# A nanobody on the helical face of a DUF7667 protein

The surface this nanobody covers is mostly helical. It runs along a stretch of charged and polar side chains, over a patch of alanines, and across a short loop to a helical segment bearing leucine, histidine and phenylalanine. The target is a DUF7667 family protein from Paenibacillus, and the sequence used may be a single domain of it.

Target sequence: MAIMIHPVQRRLAELTIKMLQGGLNLFEASEMMHCLRANADLVQKIDGYKEAAYAAQCNEQMDLVMHFSQKLDEMEAKCT

Starting nanobody: EVQLVESGGGLVQAGGSLRLSCVASGITIANDTLAWYRQPPGNERDWVATIHLTQAAYADSVKGRFTVSRDNAKNTLYLQMNSLEPEDTATYYCWDFDDPIWGQGTLVTVSS

Backbone model:
Amino acid sequence: MAIMIHPVQRRLAELTIKMLQGGLNLFEASEMMHCLRANADLVQKIDGYKEAAYAAQCNEQMDLVMHFSQKLDEMEAKCT
Amino acid sequence: EVQLVESGGGLVQAGGSLRLSCVASGITIANDTLAWYRQPPGNERDWVATIHLTQAAYADSVKGRFTVSRDNAKNTLYLQMNSLEPEDTATYYCWDFDDPIWGQGTLVTVSS
């Protein structure tokens, strides 16, 4: 079993390590702020699609289940 | 500039009704997947409902009482809240999965 990591998480980890080792220049600090926002959006998206897919499944709304499941699959495909 | 602005909150008695609005500017929400979330005082933000096209899914705690809808001509998302309970007290936020931003939220207080 492989644990997958999203590219936003990888970049955020790289910037965090660099910050702790000697700080970030202005461009890197701006990139870190964008990555923090992207990470929050990513987590919210995943949780939101999972919650909506579960509710749709309980109500047998299969078209809606497929839509949210496809979105989750697309997001997972970006991970390595 | 992209904005989502929630409104329609207020103080209401248990058993009452409110309709919340979320007006989008800077984007067109007609084909987007949209959601309502709420954050009760001192608690985590909870999912309430999601709408995609004409189909909606609801959290168990609000199913049958709340209805999410969209008016594409007004670029507006709505939440009709009926049979309100004190446990529905929270700040309500709308959210666009396809262009994620948060607004200021609108406070709903339900008194006994």

All structures and outcomes here are computer predictions, and none has been checked by experiment. Residues are numbered sequentially along each chain, with no antibody numbering scheme. In each round a script makes a swap in the reference, meaning the best design so far, and the variant is compared with it.

## CDR3 near target D41 and Y49

Round 1 makes the CDR3 swap P100N, which is predicted to weaken binding greatly. In the starting design, the proline rests against target D41 and its backbone hydrogen-bonds to target R37. With asparagine, no reliable bound arrangement emerges, so there are no new contacts to inspect. Replacing a nonpolar ring with a polar amide may remove useful packing.

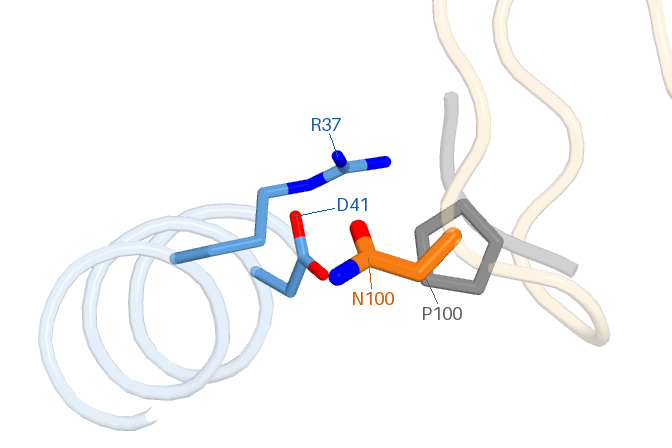
P100N laid onto the reference pose by target R37 and D41, with the old side chain gray, the new one orange and target residues blue. Only one of the repeated predictions is pictured each time, with dashes for its possible hydrogen bonds; some don't hold up in repeat predictions, and the text doesn't count them.

Round 2 tries F97W, also in CDR3, and the variant is a much poorer predicted binder. The phenylalanine lies against target K45, G48 and Y49, with a backbone hydrogen bond to K45. A glycine leaves a hollow on a helix surface where a flat ring can settle. The tryptophan variant has no dependable pose, and its larger ring may not fit that space.

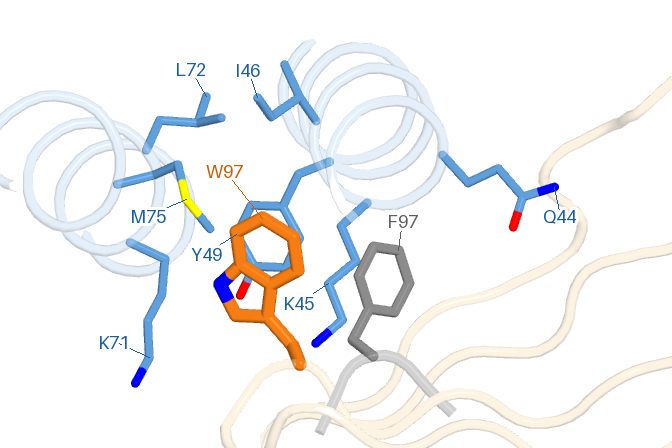
F97W among target residues including K45, Y49 and K71.

## CDR2 near the alanine patch and the Q61 loop

With A56R in round 3, predicted binding is sharply reduced. Binder A56 meets the target through a backbone hydrogen bond to Q61, and the arginine variant cannot be placed with confidence. An alanine side chain is not part of such a bond, so the contacts do not explain the loss. The added positive charge is one possible cause.

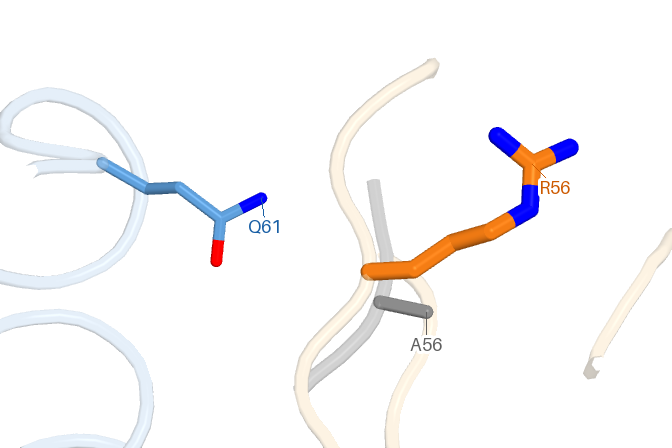
A56R beside target Q61.

Round 4 brings A57G and a far poorer predicted binder. The binder's alanine only grazes target A52, A55, A56 and L64, yet the glycine variant has no well-defined position on the target. Removing the methyl group may leave a gap over this nonpolar patch, and glycine may also make CDR2 too flexible.

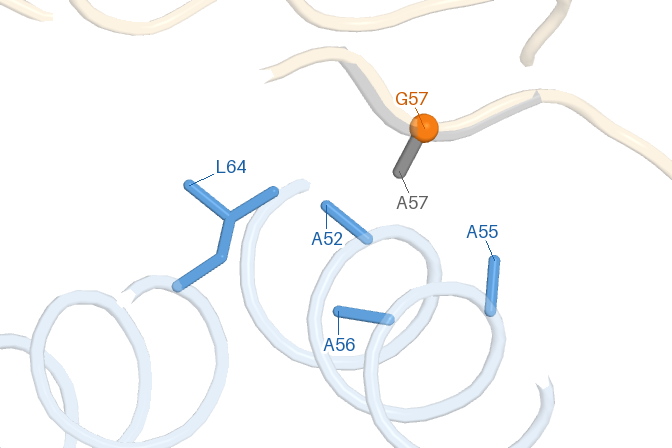
A57G laid onto the reference pose, with target A52, A55, A56 and L64.

In round 5, T50M is predicted to weaken binding severely. The CDR2 threonine sits against target A52 and F68, while the methionine variant yields no trustworthy complex. A short, branched side chain plausibly fits where a longer one would push the surfaces apart.

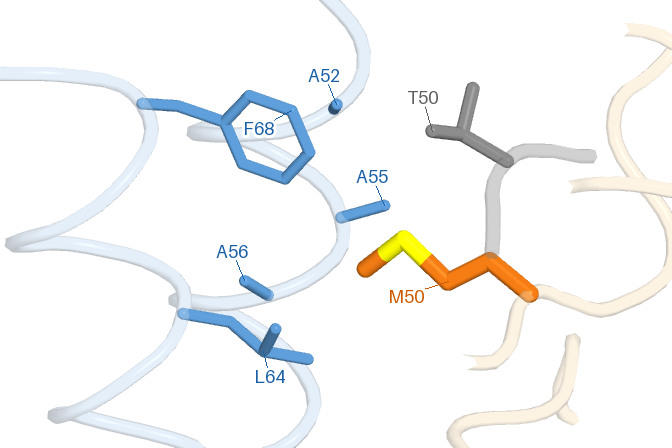
T50M near target A52, A55, A56, L64 and F68.

## CDR3 around target K45

Round 6 tests P100K, and predicted binding is greatly reduced. The proline's contacts with target R37 and D41 give way to an uncertain pose. Lysine might seem a natural partner for the acidic D41, but target R37 and K45 are also nearby and could repel it.

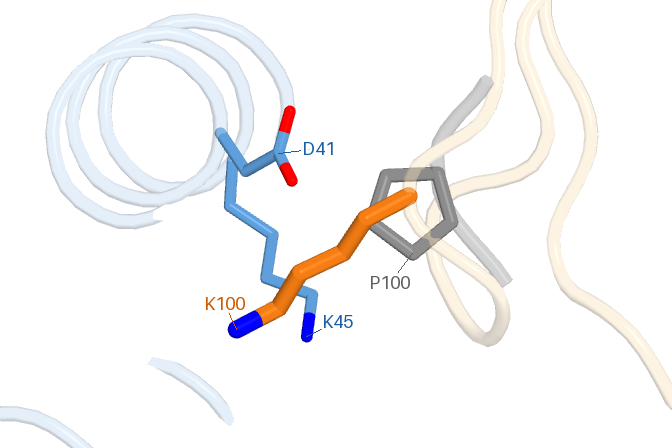
P100K laid onto the reference pose beside target D41 and K45.

Round 7, P100M, gives a better predicted binder. Methionine keeps the contact with target D41 and reaches K45 as well, although the backbone hydrogen bond to target R37 is gone. Elsewhere, framework Y37 of the binder no longer packs against target Q44.

Set beside asparagine and lysine, this suggests that position 100 needs a nonpolar side chain more than it needs proline's rigidity. Charged residues have carbon-rich stems, and a flexible methionine can lie along them. The M100 design becomes the reference.

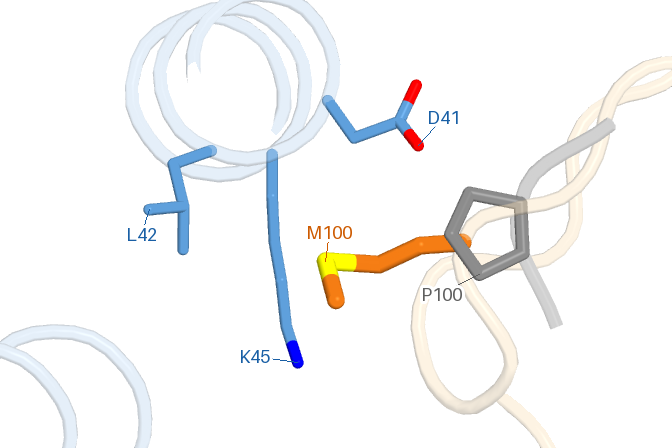
P100M with target D41, L42 and K45.

F97I, the swap in round 8, leaves predicted binding much reduced. The phenylalanine's fit against target K45, G48 and Y49 is replaced by no credible pose. Isoleucine is hydrophobic too, but it is shorter and branches next to the backbone, so it probably cannot cover the surface as a flat ring does.

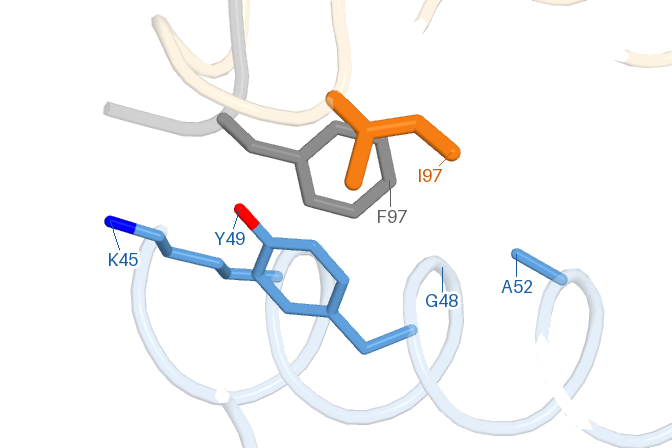
F97I next to target K45, G48, Y49 and A52.

In round 9, D98A makes a far poorer predicted binder. This CDR3 aspartate has only marginal contact with target K45 and K71, and the alanine variant settles into no convincing complex. Direct contacts do not account for so large an effect. The negative charge may attract these lysines at a distance, or the side chain may help shape the loop.

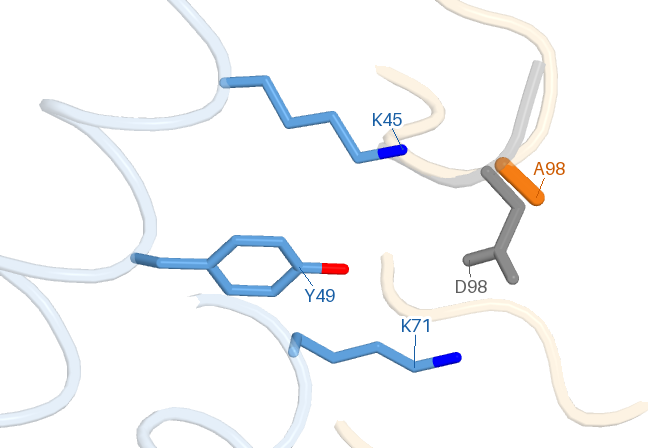
D98A laid onto the reference pose, with target K45, Y49 and K71.

## CDR2 over target A52, A55 and A56

Round 10 introduces A57V, and predicted binding is improved. The binder's alanine merely brushes target A52, A55, A56, Q61 and L64, whereas valine sits firmly against the alanines. Their small side chains leave a shallow nonpolar surface, which valine's extra methyl groups appear to fill. That reading also fits the loss seen with glycine. V57 joins M100 in the reference.

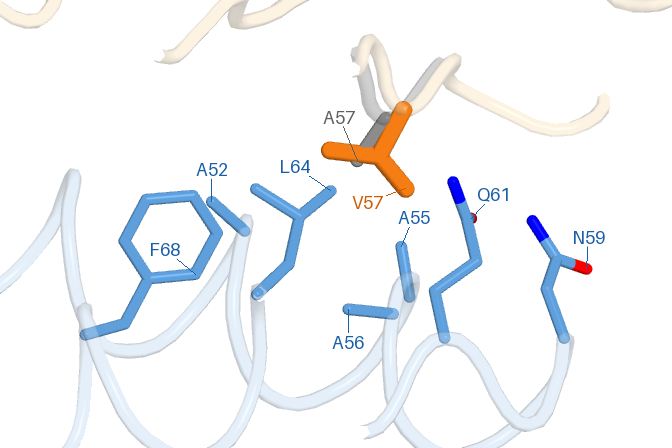
A57V among target residues including A52, A55, A56 and L64.

After A56I in round 11, predicted binding is essentially unchanged. Isoleucine keeps the backbone hydrogen bond to target Q61 and adds no contact of its own, while binder V57 picks up target L64. The position evidently has room for a larger uncharged side chain but draws no clear benefit from it. The reference keeps alanine.

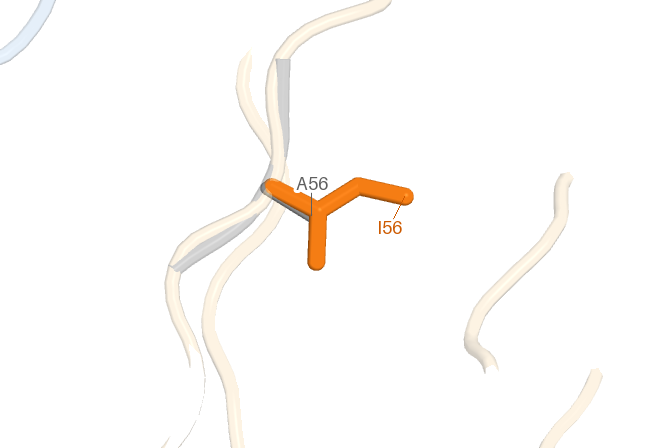
A56I, with no target residue close enough to be drawn.

## CDR3 at the edge and middle of the interface

Round 12 makes D99N, with no appreciable change in predicted binding. Neither the aspartate nor the asparagine has a lasting contact with the target. The charge at binder position 99 therefore looks dispensable, in contrast to the sensitive D98 next door. The swap is not carried forward.

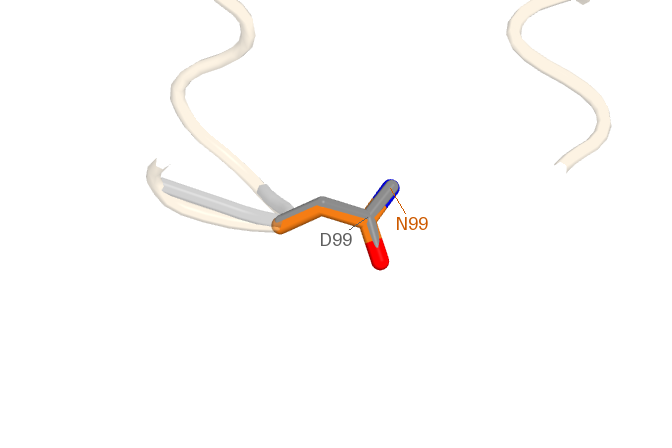
D99N, with no target residue near enough to appear.

F97L follows in round 13 and is predicted to weaken binding substantially. Leucine still touches target G48 and Y49, but loses both the packing and the backbone hydrogen bond with K45. Binder T33 gains a hydrogen bond and packing with target Y49, and binder H52 gains contact with target L64. Meanwhile, binder Y37 loses its hydrogen bond to target Q44, and binder W47 loses contact with target A52.

These shifts suggest that the nanobody sits differently without the ring. With tryptophan, isoleucine and leucine all faring badly, the site seems to select phenylalanine's particular size and shape.

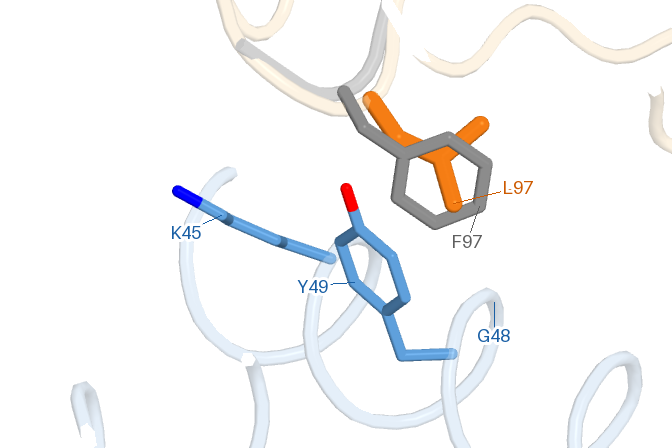
F97L against target K45, G48 and Y49.

## CDR1 at target Y49 and H67

Round 14 moves to CDR1 with T33D, which is predicted to strengthen binding. Threonine hydrogen-bonds to target H67. Aspartate keeps that bond, adds one to target Y49, and lies against both residues. Binder H52 also gains packing with target L64 and F68, while binder W47 loses its contact with target A52.

A carboxylate can accept hydrogen bonds from a tyrosine hydroxyl and a histidine NH at once, and this bridging probably explains the gain. D33 enters the reference alongside V57 and M100.

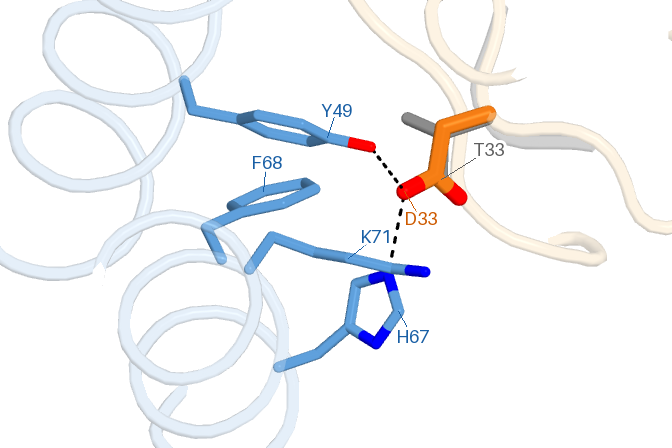
T33D with target Y49, H67, F68 and K71.

## CDR2 between the alanines and target L64

With V57W in round 15, the design is a much poorer predicted binder. Valine covers target A52, A55 and A56. Tryptophan retains only A55 of these and extends to target L64 and F68, while binder T50 loses its own contact with F68. The ring appears too large for the shallow patch and may displace its neighbor, so reaching more hydrophobic residues does not help.

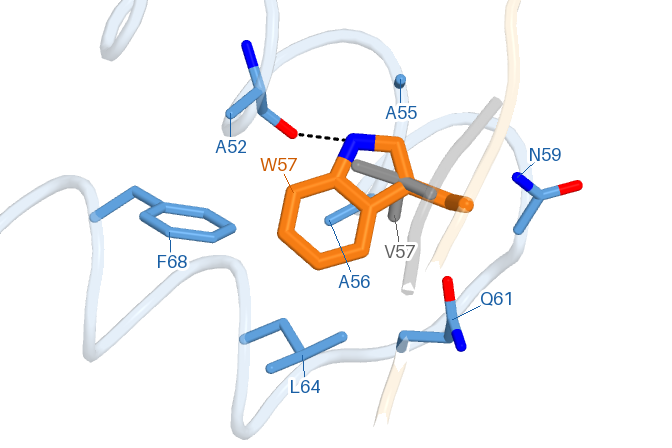
V57W among target residues including A52, A55, A56, L64 and F68.

Round 16 restores the starting residue with V57A, and predicted binding stays about level. Alanine packs only against target A56, but binder W47 regains target A52. Valine's advantage from round 10 is not evident now that D33 is present, perhaps because W47 makes up for the smaller side chain. A swap's value can depend on the rest of the design. The reference keeps V57.

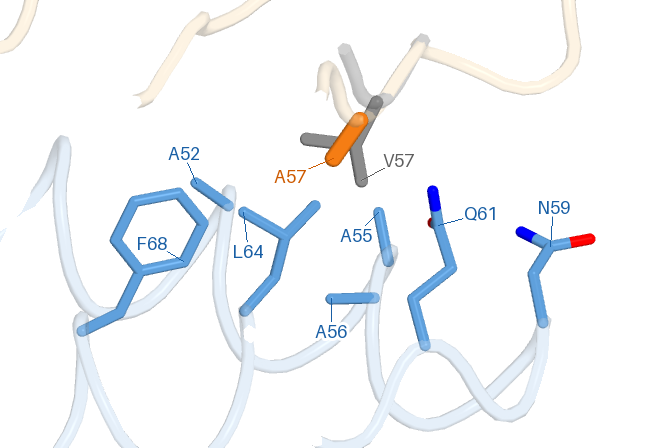
V57A near target residues including A52, A55 and A56.

In round 17, A56Y is neither a clearly better nor a clearly poorer predicted binder. In this reference, the binder's alanine is only just in reach of target Q61, and the tyrosine variant forms the backbone hydrogen bond to it. Binder W47 gains target A52, binder V57 gains target L64 and F68, and binder H52 loses F68.

Alanine stays in the reference. Since tyrosine and isoleucine are both tolerated, size alone is unlikely to explain the arginine result, though that swap was made on an earlier design.

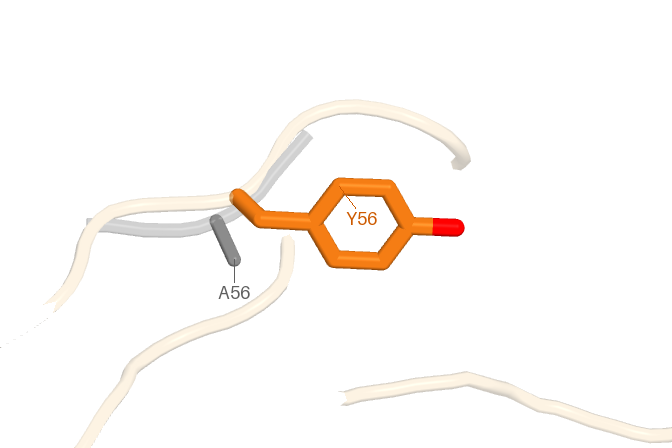
A56Y, with no target residue within drawing distance.

## The whole interface

The best design overall is the round 14 reference, carrying T33D/A57V/P100M. It is a far better predicted binder than the starting nanobody, and its interface is modelled with confidence.

Final nanobody: EVQLVESGGGLVQAGGSLRLSCVASGITIANDDLAWYRQPPGNERDWVATIHLTQAVYADSVKGRFTVSRDNAKNTLYLQMNSLEPEDTATYYCWDFDDMIWGQGTLVTVSS

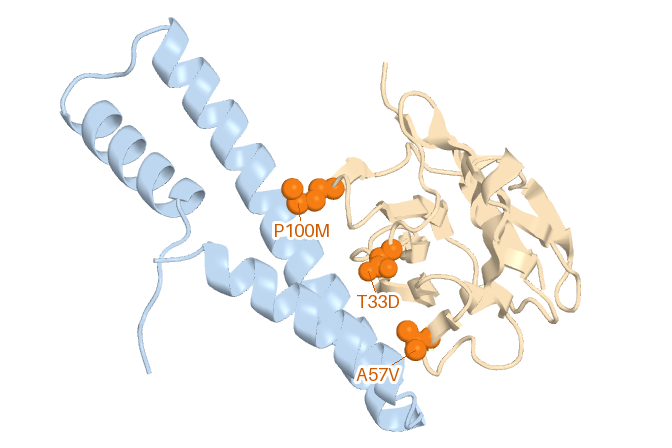
The whole final complex, with the target pale blue, the binder pale orange, and the side chains changed by T33D/A57V/P100M as orange spheres.

## What this surface favors

In CDR3, the predictions favor phenylalanine at position 97 over target K45, G48 and Y49, and a flexible nonpolar methionine at 100 along target D41 and K45. Aspartate at 98 is worth keeping despite its slight contact. In CDR1, they favor aspartate at 33, bridging target Y49 and H67.

In CDR2, compact side chains suit the alanine patch: threonine at 50, and valine or alanine at 57. Binder position 56 accepts alanine, isoleucine or tyrosine, and position 99 in CDR3 takes aspartate or asparagine.

Several residues support the modelled interface but are untested by swaps. Binder H52 meets target L64, H67 and F68, and binder Q55 also touches L64. Binder Y37, W95 and W102 gather around target Q44, binder W47 covers target E51 and A55, and binder K63 hydrogen-bonds to target N59.

The predictions argue against tryptophan, isoleucine or leucine at binder position 97, asparagine or lysine at 100, alanine at 98, methionine at 50, arginine at 56, and glycine or tryptophan at 57. Overall, they favor closely fitted nonpolar side chains, with acidic groups where the target offers hydrogen-bond donors or nearby positive charge.